The target is an RNA polymerase sigma factor from Lachnospiraceae, possibly a single domain of it.

Target sequence: MAEEEKLLMRLKNRKRNAIDEAIEVYTPYLSTVLYNMLGNRLPKEDIEEILSDVFVTLWKNADTIDLEKGTLRAYLAAVARNFALKN

Starting nanobody binder, numbered sequentially along the chain: QVQLQESGGGLVQPGGSLRLSCAASGSISSILRSGWYRQTPGNQRELVATIRSGGDTRYADSLKGRFTISRENAENTVYLQMNSLKPEDTAIYYCKYLILDDDDDLDLYWGQGTQVTVSS

Modelled complex:
Amino acid sequence: MAEEEKLLMRLKNRKRNAIDEAIEVYTPYLSTVLYNMLGNRLPKEDIEEILSDVFVTLWKNADTIDLEKGTLRAYLAAVARNFALKN
Amino acid sequence: QVQLQESGGGLVQPGGSLRLSCAASGSISSILRSGWYRQTPGNQRELVATIRSGGDTRYADSLKGRFTISRENAENTVYLQMNSLKPEDTAIYYCKYLILDDDDDLDLYWGQGTQVTVSS
């Protein structure tokens, strides 16, 4: 909500501590999303690798994210799903 | 620019030990995560261990108890202590870093790999 808007604004402004905060805030949520999607059939270590790719994507594409079309959580979940399905 | 330098591999007998090192250098603002992977011929790289900036570690379940990841922040170096080595641990070991550099680029960096051979 407002917290996501503030965080995304800081990411768009390339504030270096914003990516650390995004990792802390969204890792538990995204881990749950990936765990529910994969049915706990993959080692926890594979989830950590997908998360790394998700946060690289967030950092590189922050300028394109539009919260009028959805939430930051929904964006990140979609990115995570796409990485999980590629492998 | 970021460069990774791996070292510490080699030939060891079963039951022996090795300590791998991977030093990161260059324009580094922060290291968010580092880890070790290994690859045998004909297979994909598999995770061995990771360590996050806050110190949290994770290990592949099959290697738990034999391998220890650690980190020296002052030297931007991550270590893998490998004990009780078995022939099945024979592989090329790669370090991997998630680094935010001084130019605001966040990316993954791989080492060149170091061979570990466990043979009687």

All structures and outcomes here are computed predictions, not laboratory measurements.

Problem 1. Binder Arg58 (CDR2) forms a salt bridge with target Glu48. In CDR3, Leu106 rests against target Ile19, Val56 and Trp59, and Leu108 against target Ser52. What follows from Arg58 to Gln, Leu106 to Met and Leu108 to Asn?

Solution. The trial is predicted to be neutral, so the starting design remains the template, the best design so far. Met106 also reaches target Phe55 and Asn108 hydrogen-bonds to target Ser52, but Gln58 touches Glu48 without a salt bridge. Gains and losses may cancel.

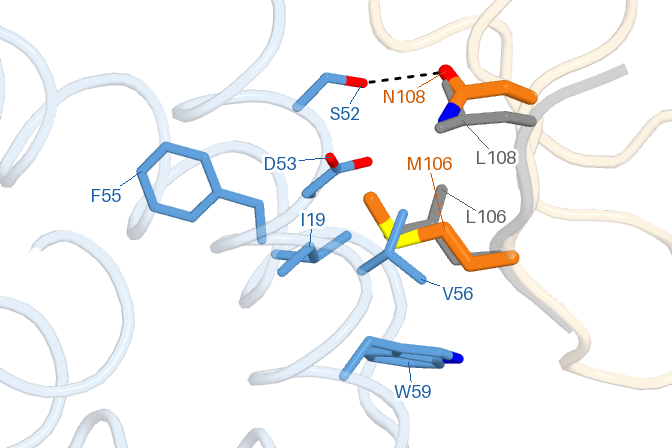
Leu106 to Met and Leu108 to Asn near target Ser52, Phe55 and Trp59, with old side chains gray, new ones orange and target residues blue. Throughout, dashed lines are the polar contacts of just the one model drawn; the text follows the consensus of the predictions, so the two can differ.

Problem 2. Binder Gly54 (CDR2) has no stable contact, while the backbone of Asp102 (CDR3) hydrogen-bonds to target Arg16. How do Gly54 to Arg and Asp102 to Glu fare?

Solution. The variant ranks higher and becomes the template. Glu102 keeps the backbone bond, and Arg54 meets target Glu24, plausibly helping by reaching an acidic helix face.

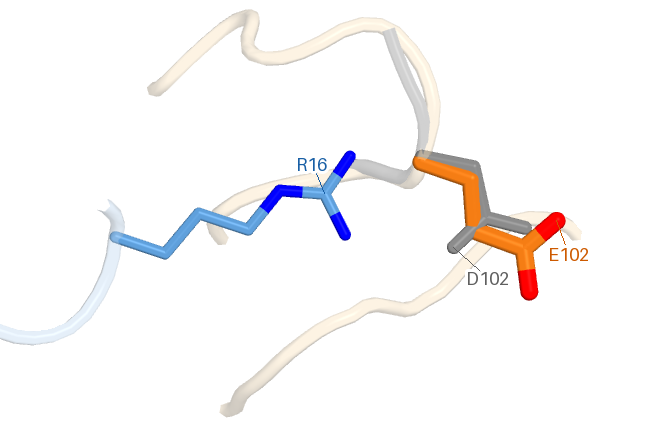
Asp102 to Glu beside target Arg16.

Problem 3. Binder Arg33 (CDR1) forms a salt bridge with target Glu48 and hydrogen-bonds to target Ser52. Binder Arg52 (CDR2) grazes target Glu24 and Thr27. What do Arg33 to Ile and Arg52 to Thr do?

Solution. Together they are predicted to be strongly beneficial, and both are kept. Ile33 sits against target Ile23, while Thr52 has no stable contact. A compact hydrophobic group may suit this spot better than a long charged one, even at the cost of polar bonds.

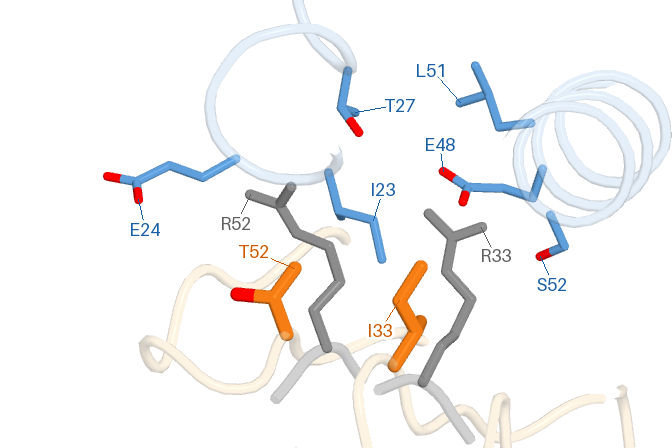
Arg33 to Ile and Arg52 to Thr near target Ile23, Glu24, Glu48 and Ser52.

Problem 4. Binder Thr50 (CDR2) brushes target Glu48, and Leu98 (CDR3) lies just within reach of target Ile23 and Val56. What about Thr50 to Ser with Leu98 to Lys?

Solution. This ranks far lower, with no reliable binding pose. Burying a lysine beside hydrophobic residues is a possible cause.

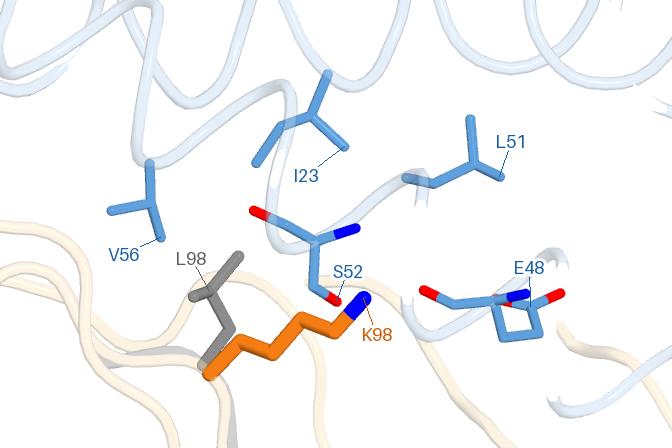
Leu98 to Lys, overlaid on the earlier design's pose, near target Ile23 and Val56.

Problem 5. Binder Ser29 (CDR1) and Ser53 (CDR2) hydrogen-bond to target Arg16 and Asp20 respectively, and Arg58 pairs with target Glu48. What happens with Ser29 to Glu, Ser53 to Arg and Arg58 to Phe?

Solution. The set is predicted to be strongly deleterious, and the complex cannot be modelled confidently. Larger residues may not fit the serine sites, though no single mutation can be blamed.

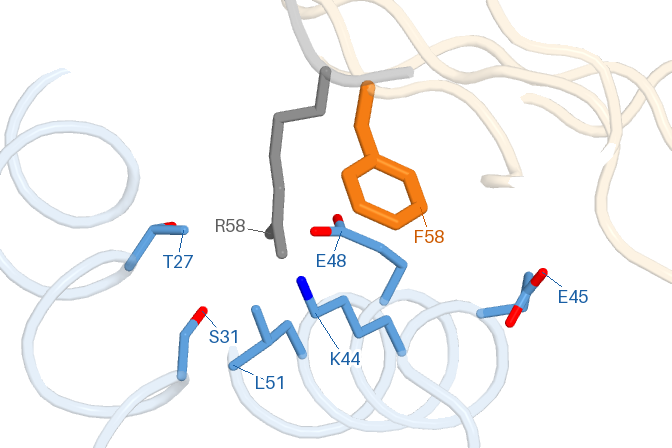
Arg58 to Phe near target Ser31, Lys44 and Glu48.

Problem 6. Binder Asp56 (CDR2) lacks a lasting contact, and Leu108 touches target Ser52. Where do Asp56 to Ser and Leu108 to Asn rank?

Solution. They rank higher and join the template. Ser56 hydrogen-bonds to target Glu24, though binder Arg54 loses its salt bridge there. Asn108 only skims target Ser52, Asp53 and Val56. Removing a negative charge near Glu24 probably helps.

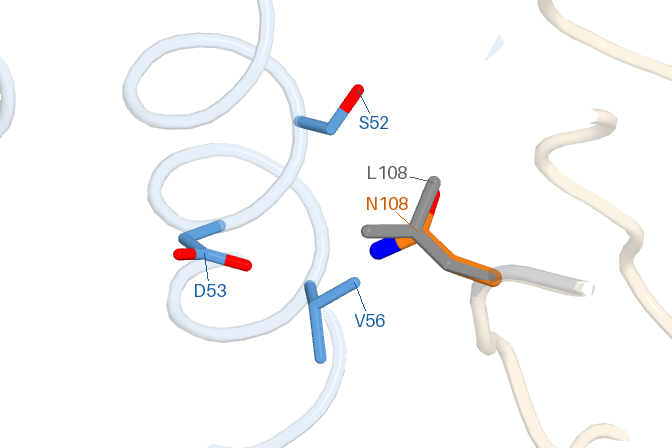
Leu108 to Asn beside target Ser52, Asp53 and Val56.

Problem 7. Binder Arg58 now hydrogen-bonds to target Ser31 as well as pairing with Glu48. Leu100 (CDR3) lies against target Arg16 and Trp59. What comes of Arg58 to His and Leu100 to Phe?

Solution. The pair ranks far lower. Phe100 adds target Ile19, but His58 loses both polar bonds, and binder Glu46 comes close to target Glu45. The lost bonds and like charges may outweigh the extra packing.

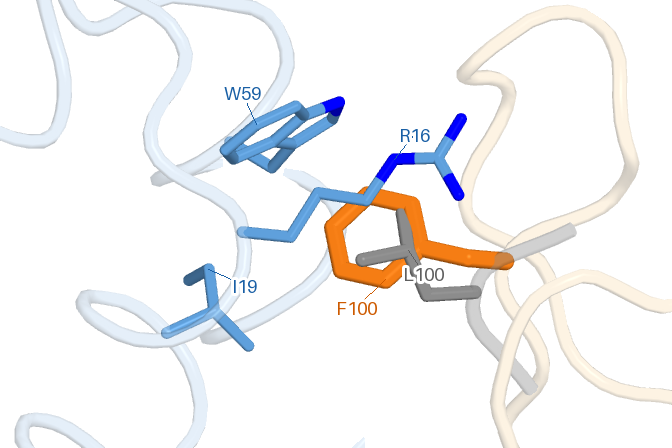
Leu100 to Phe among target Arg16, Ile19 and Trp59.

Problem 8. Binder Thr50 grazes target Glu48, Arg54 leans on target Asp20 and Glu24, and Leu100 on target Arg16 and Trp59. How do Thr50 to Val, Arg54 to Leu and Leu100 to Tyr compare?

Solution. The predicted effect is strongly deleterious. Val50 presses on Glu48 and Tyr100 keeps the same partners, but Leu54 retains only Glu24, and binder Leu32 and Ser53 lose target Asp20. Hydrophobic groups probably suit these acidic residues poorly.

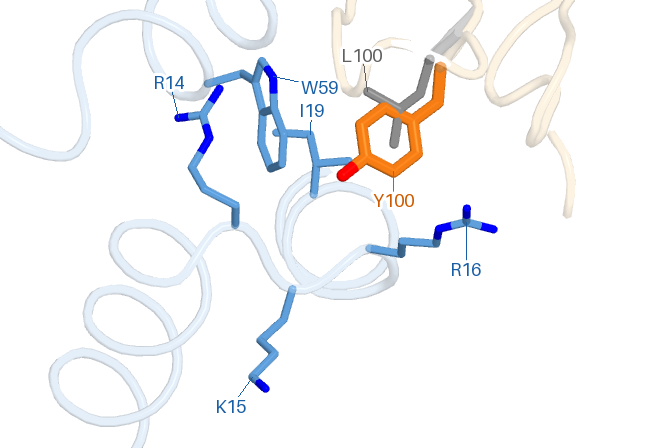
Leu100 to Tyr near target Arg16, Ile19 and Trp59.

Problem 9. Binder Ser29 and Ser56 hydrogen-bond to target Arg16 and Glu24 respectively, and Leu98 brushes target Ile23 and Val56. What results from Ser29 to Glu, Ser56 to Gly and Leu98 to Pro?

Solution. The variant ranks far lower and has no dependable pose. Glycine lacks the bonding hydroxyl, proline may distort CDR3, and glutamate may crowd its site.

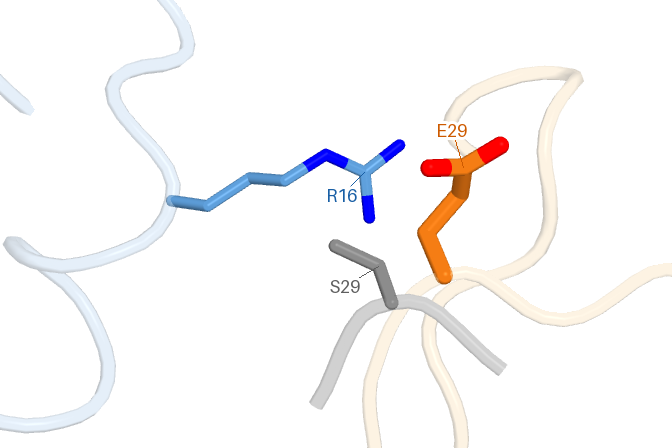
Ser29 to Glu beside target Arg16.

Problem 10. Binder Ile33 contacts target Ile23, and Ser53 hydrogen-bonds to target Asp20. What is the effect of Ile33 to Gly and Ser53 to Val?

Solution. It is predicted to be strongly deleterious. Neither new residue holds a contact, and binder Ser56 loses target Glu24. Glycine likely leaves a gap, and valine has no hydroxyl to offer Asp20.

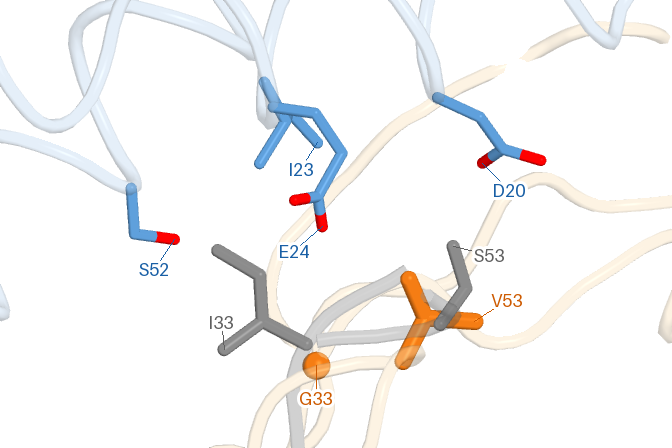
Ser53 to Val and Ile33 to Gly near target Asp20, Ile23 and Glu24.

Problem 11. Binder Ile33 touches target Ile23, and Thr52 now hydrogen-bonds to target Glu24. Asp104 (CDR3) forms a salt bridge with target Arg16 and a backbone bond with Trp59. How do Ile33 to Trp, Thr52 to His and Asp104 to Gln perform?

Solution. They rank far lower. Trp33 adds target Leu51, Ser52 and Phe55, but His52 loses Glu24 and Gln104 loses Arg16. Broader packing apparently cannot replace those polar bonds.

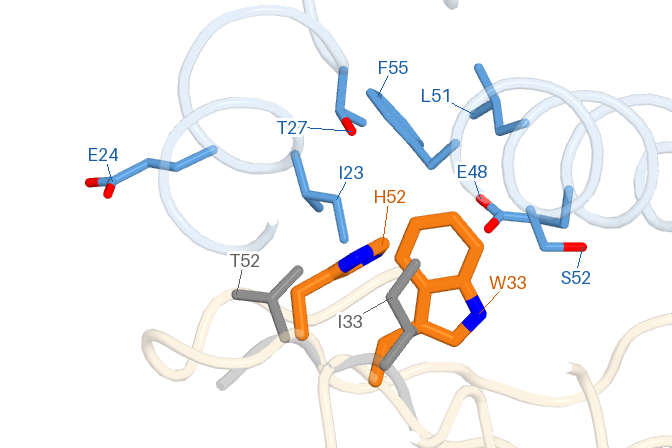
Ile33 to Trp and Thr52 to His near target Ile23, Glu24, Leu51 and Phe55.

Problem 12. Binder Arg58 bonds to target Ser31 and Glu48, while Asn108 skims target Ser52, Asp53 and Val56. What do Arg58 to Ile and Asn108 to Leu bring?

Solution. The combination is predicted to be strongly deleterious. Leu108 rests on Ser52 again, and Ile58 merely grazes target Lys44. Position 58 seems to need a long polar side chain, which would fit the tolerance of glutamine in trial 1.

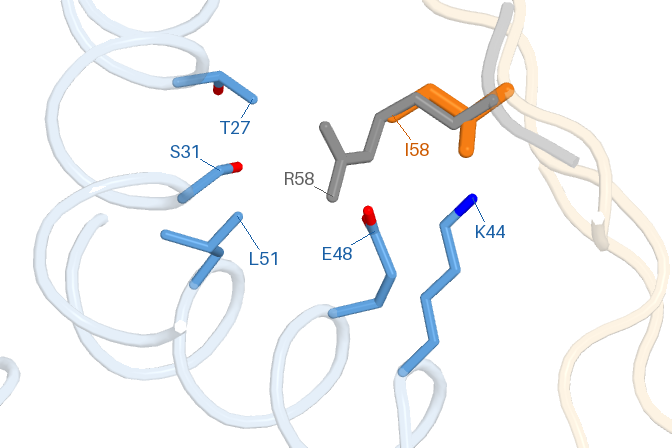
Arg58 to Ile near target Ser31, Lys44 and Glu48.

Problem 13. Binder Ile33 touches target Ile23, while Arg58 and Asp104 form salt bridges with target Glu48 and Arg16 respectively. What about Ile33 to Gly, Arg58 to Leu and Asp104 to Leu?

Solution. This trial ranks far lower. Gly33 loses its contact, Leu58 lies against target Lys44 and Glu48, and Leu104 against target Arg14 and Arg16. Nonpolar contact with charged residues is probably a poor substitute for charge pairing, despite new salt bridges elsewhere.

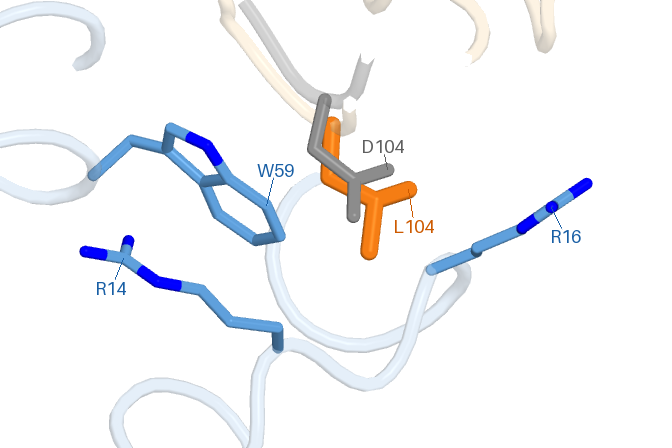
Asp104 to Leu near target Arg14, Arg16 and Trp59.

Problem 14. Binder Tyr59 (CDR2) brushes target Lys44. In CDR3, Leu106 covers target Ile19, Val56 and Trp59, and Asp107 grazes Val56. What follows from Tyr59 to Arg, Leu106 to Ile and Asp107 to Gly?

Solution. The set is predicted to be beneficial and forms the new template. Ile106 trades target Ile19 for Lys60, while Arg59 and Gly107 have no stable contacts. Binder Asn108 gains a hydrogen bond to target Ser52, and Arg58 reaches target Thr27. CDR3 may settle better, but the contacts give no clear explanation.

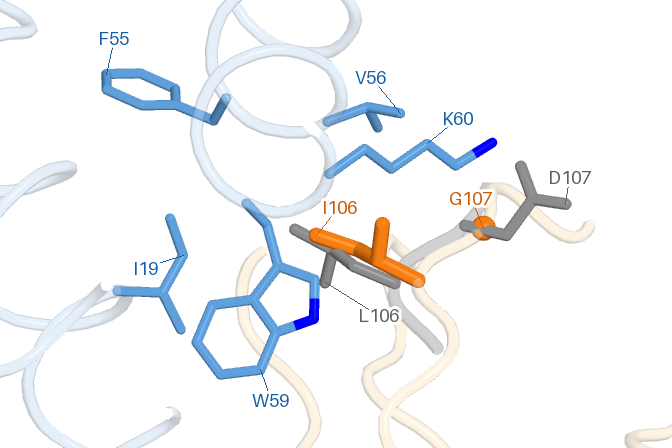
Leu106 to Ile and Asp107 to Gly near target Val56, Trp59 and Lys60.

Problem 15. Binder Ser29 hydrogen-bonds to target Arg16, and Leu98 lightly touches target Ser52 and Val56. How do Ser29 to Asp and Leu98 to Lys fare?

Solution. They rank far lower, without a credible pose. Every variant with an acid at binder position 29 or a replacement for Leu98 has behaved this way, though always with accompanying mutations.

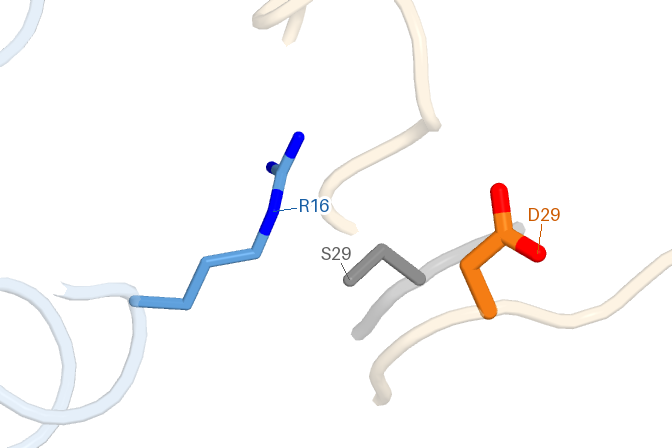
Ser29 to Asp beside target Arg16.

Problem 16. Binder Thr50 brushes target Glu48, and Arg54 spans target Asp20, Glu21 and Glu24. What happens with Thr50 to Ser and Arg54 to Gln?

Solution. The result is predicted to be neutral, and the template stays. Ser50 hydrogen-bonds to Glu48, perhaps offsetting Gln54 touching only Glu24. This tolerance of serine points to Lys98 as the likelier cause in trial 4.

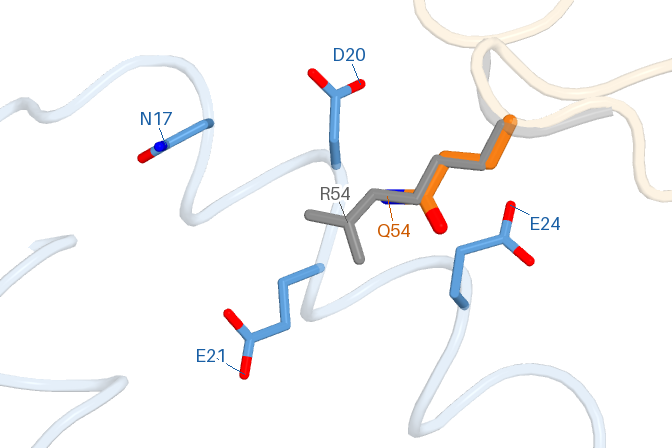
Arg54 to Gln near target Asp20, Glu21 and Glu24.

Problem 17. Binder Arg54 covers target Asp20, Glu21 and Glu24, and Ile106 meets target Val56, Trp59 and Lys60. Where do Arg54 to Gly and Ile106 to Leu rank?

Solution. Restoring these starting residues ranks lower. Gly54 offers only a backbone bond to Glu24, Leu106 swaps Lys60 for Ile19, and binder Asn108 loses its bond to target Ser52. At least one of Arg54 and Ile106 therefore appears useful.

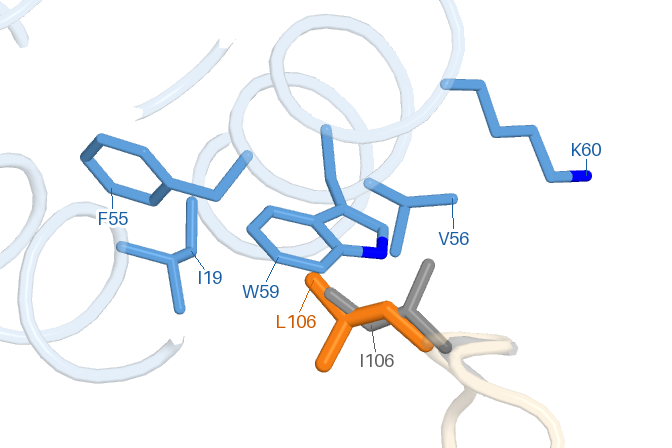
Ile106 to Leu near target Ile19, Val56, Trp59 and Lys60.

Problem 18. Binder Ser29 hydrogen-bonds to target Arg16, which Glu102 only grazes. What do Ser29 to Ala and Glu102 to Ser do?

Solution. They are predicted to be neutral and are not kept. Ala29 still touches Arg16, and Ser102 bonds to it through the backbone. A small, uncharged residue may matter more at position 29 than the hydroxyl does.

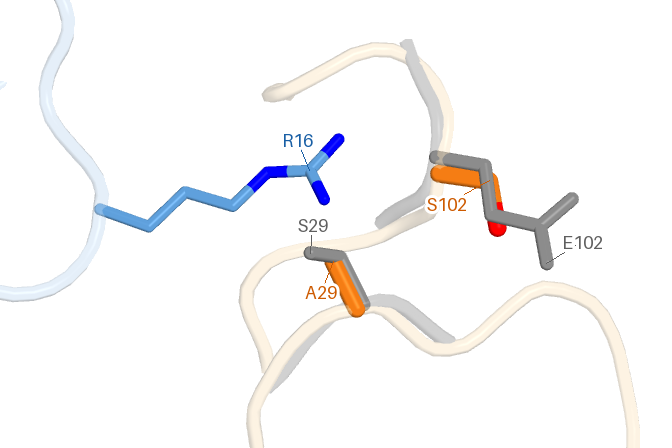
Ser29 to Ala and Glu102 to Ser beside target Arg16.

The best design comes from trial 14 and carries the mutations of trials 2, 3, 6 and 14. It ranks far higher than the start, with a confidently predicted interface.

Final sequence: QVQLQESGGGLVQPGGSLRLSCAASGSISSILISGWYRQTPGNQRELVATITSRGSTRRADSLKGRFTISRENAENTVYLQMNSLKPEDTAIYYCKYLILDEDDDIGNYWGQGTQVTVSS

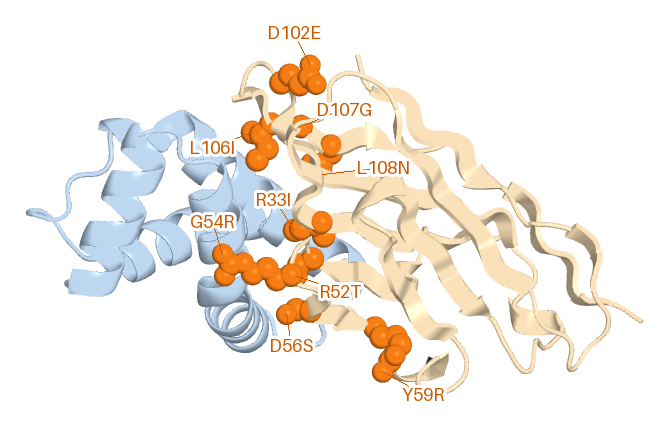
The whole final complex, with the target pale blue, the binder pale orange and side chains that differ from the start as orange spheres.

Because mutations came in groups, individual preferences are inferences. The predictions favor medium-sized aliphatic side chains on the target's hydrophobic patch: binder Leu32 and Ile33 at target Ile23, with Leu98 nearby, and binder Leu100 and Ile106 around target Trp59. Against acidic target Asp20 and Glu24, they favor hydroxyls at binder positions 52, 53 and 56, with Arg or Gln at 54.

Complementary charges complete the modelled interface: binder Arg58 with target Glu48, Asp104 with target Arg16, and the untested Asp61 and Lys96 with target Lys44 and Glu49. Binder Asn108 supplies a hydrogen bond to target Ser52.

On the binder, the predictions argue against acids at 29, Gly or Trp at 33, Lys or Pro at 98, aromatic rings at 100, and hydrophobic replacements for the polar residues at 53, 54, 58 and 104.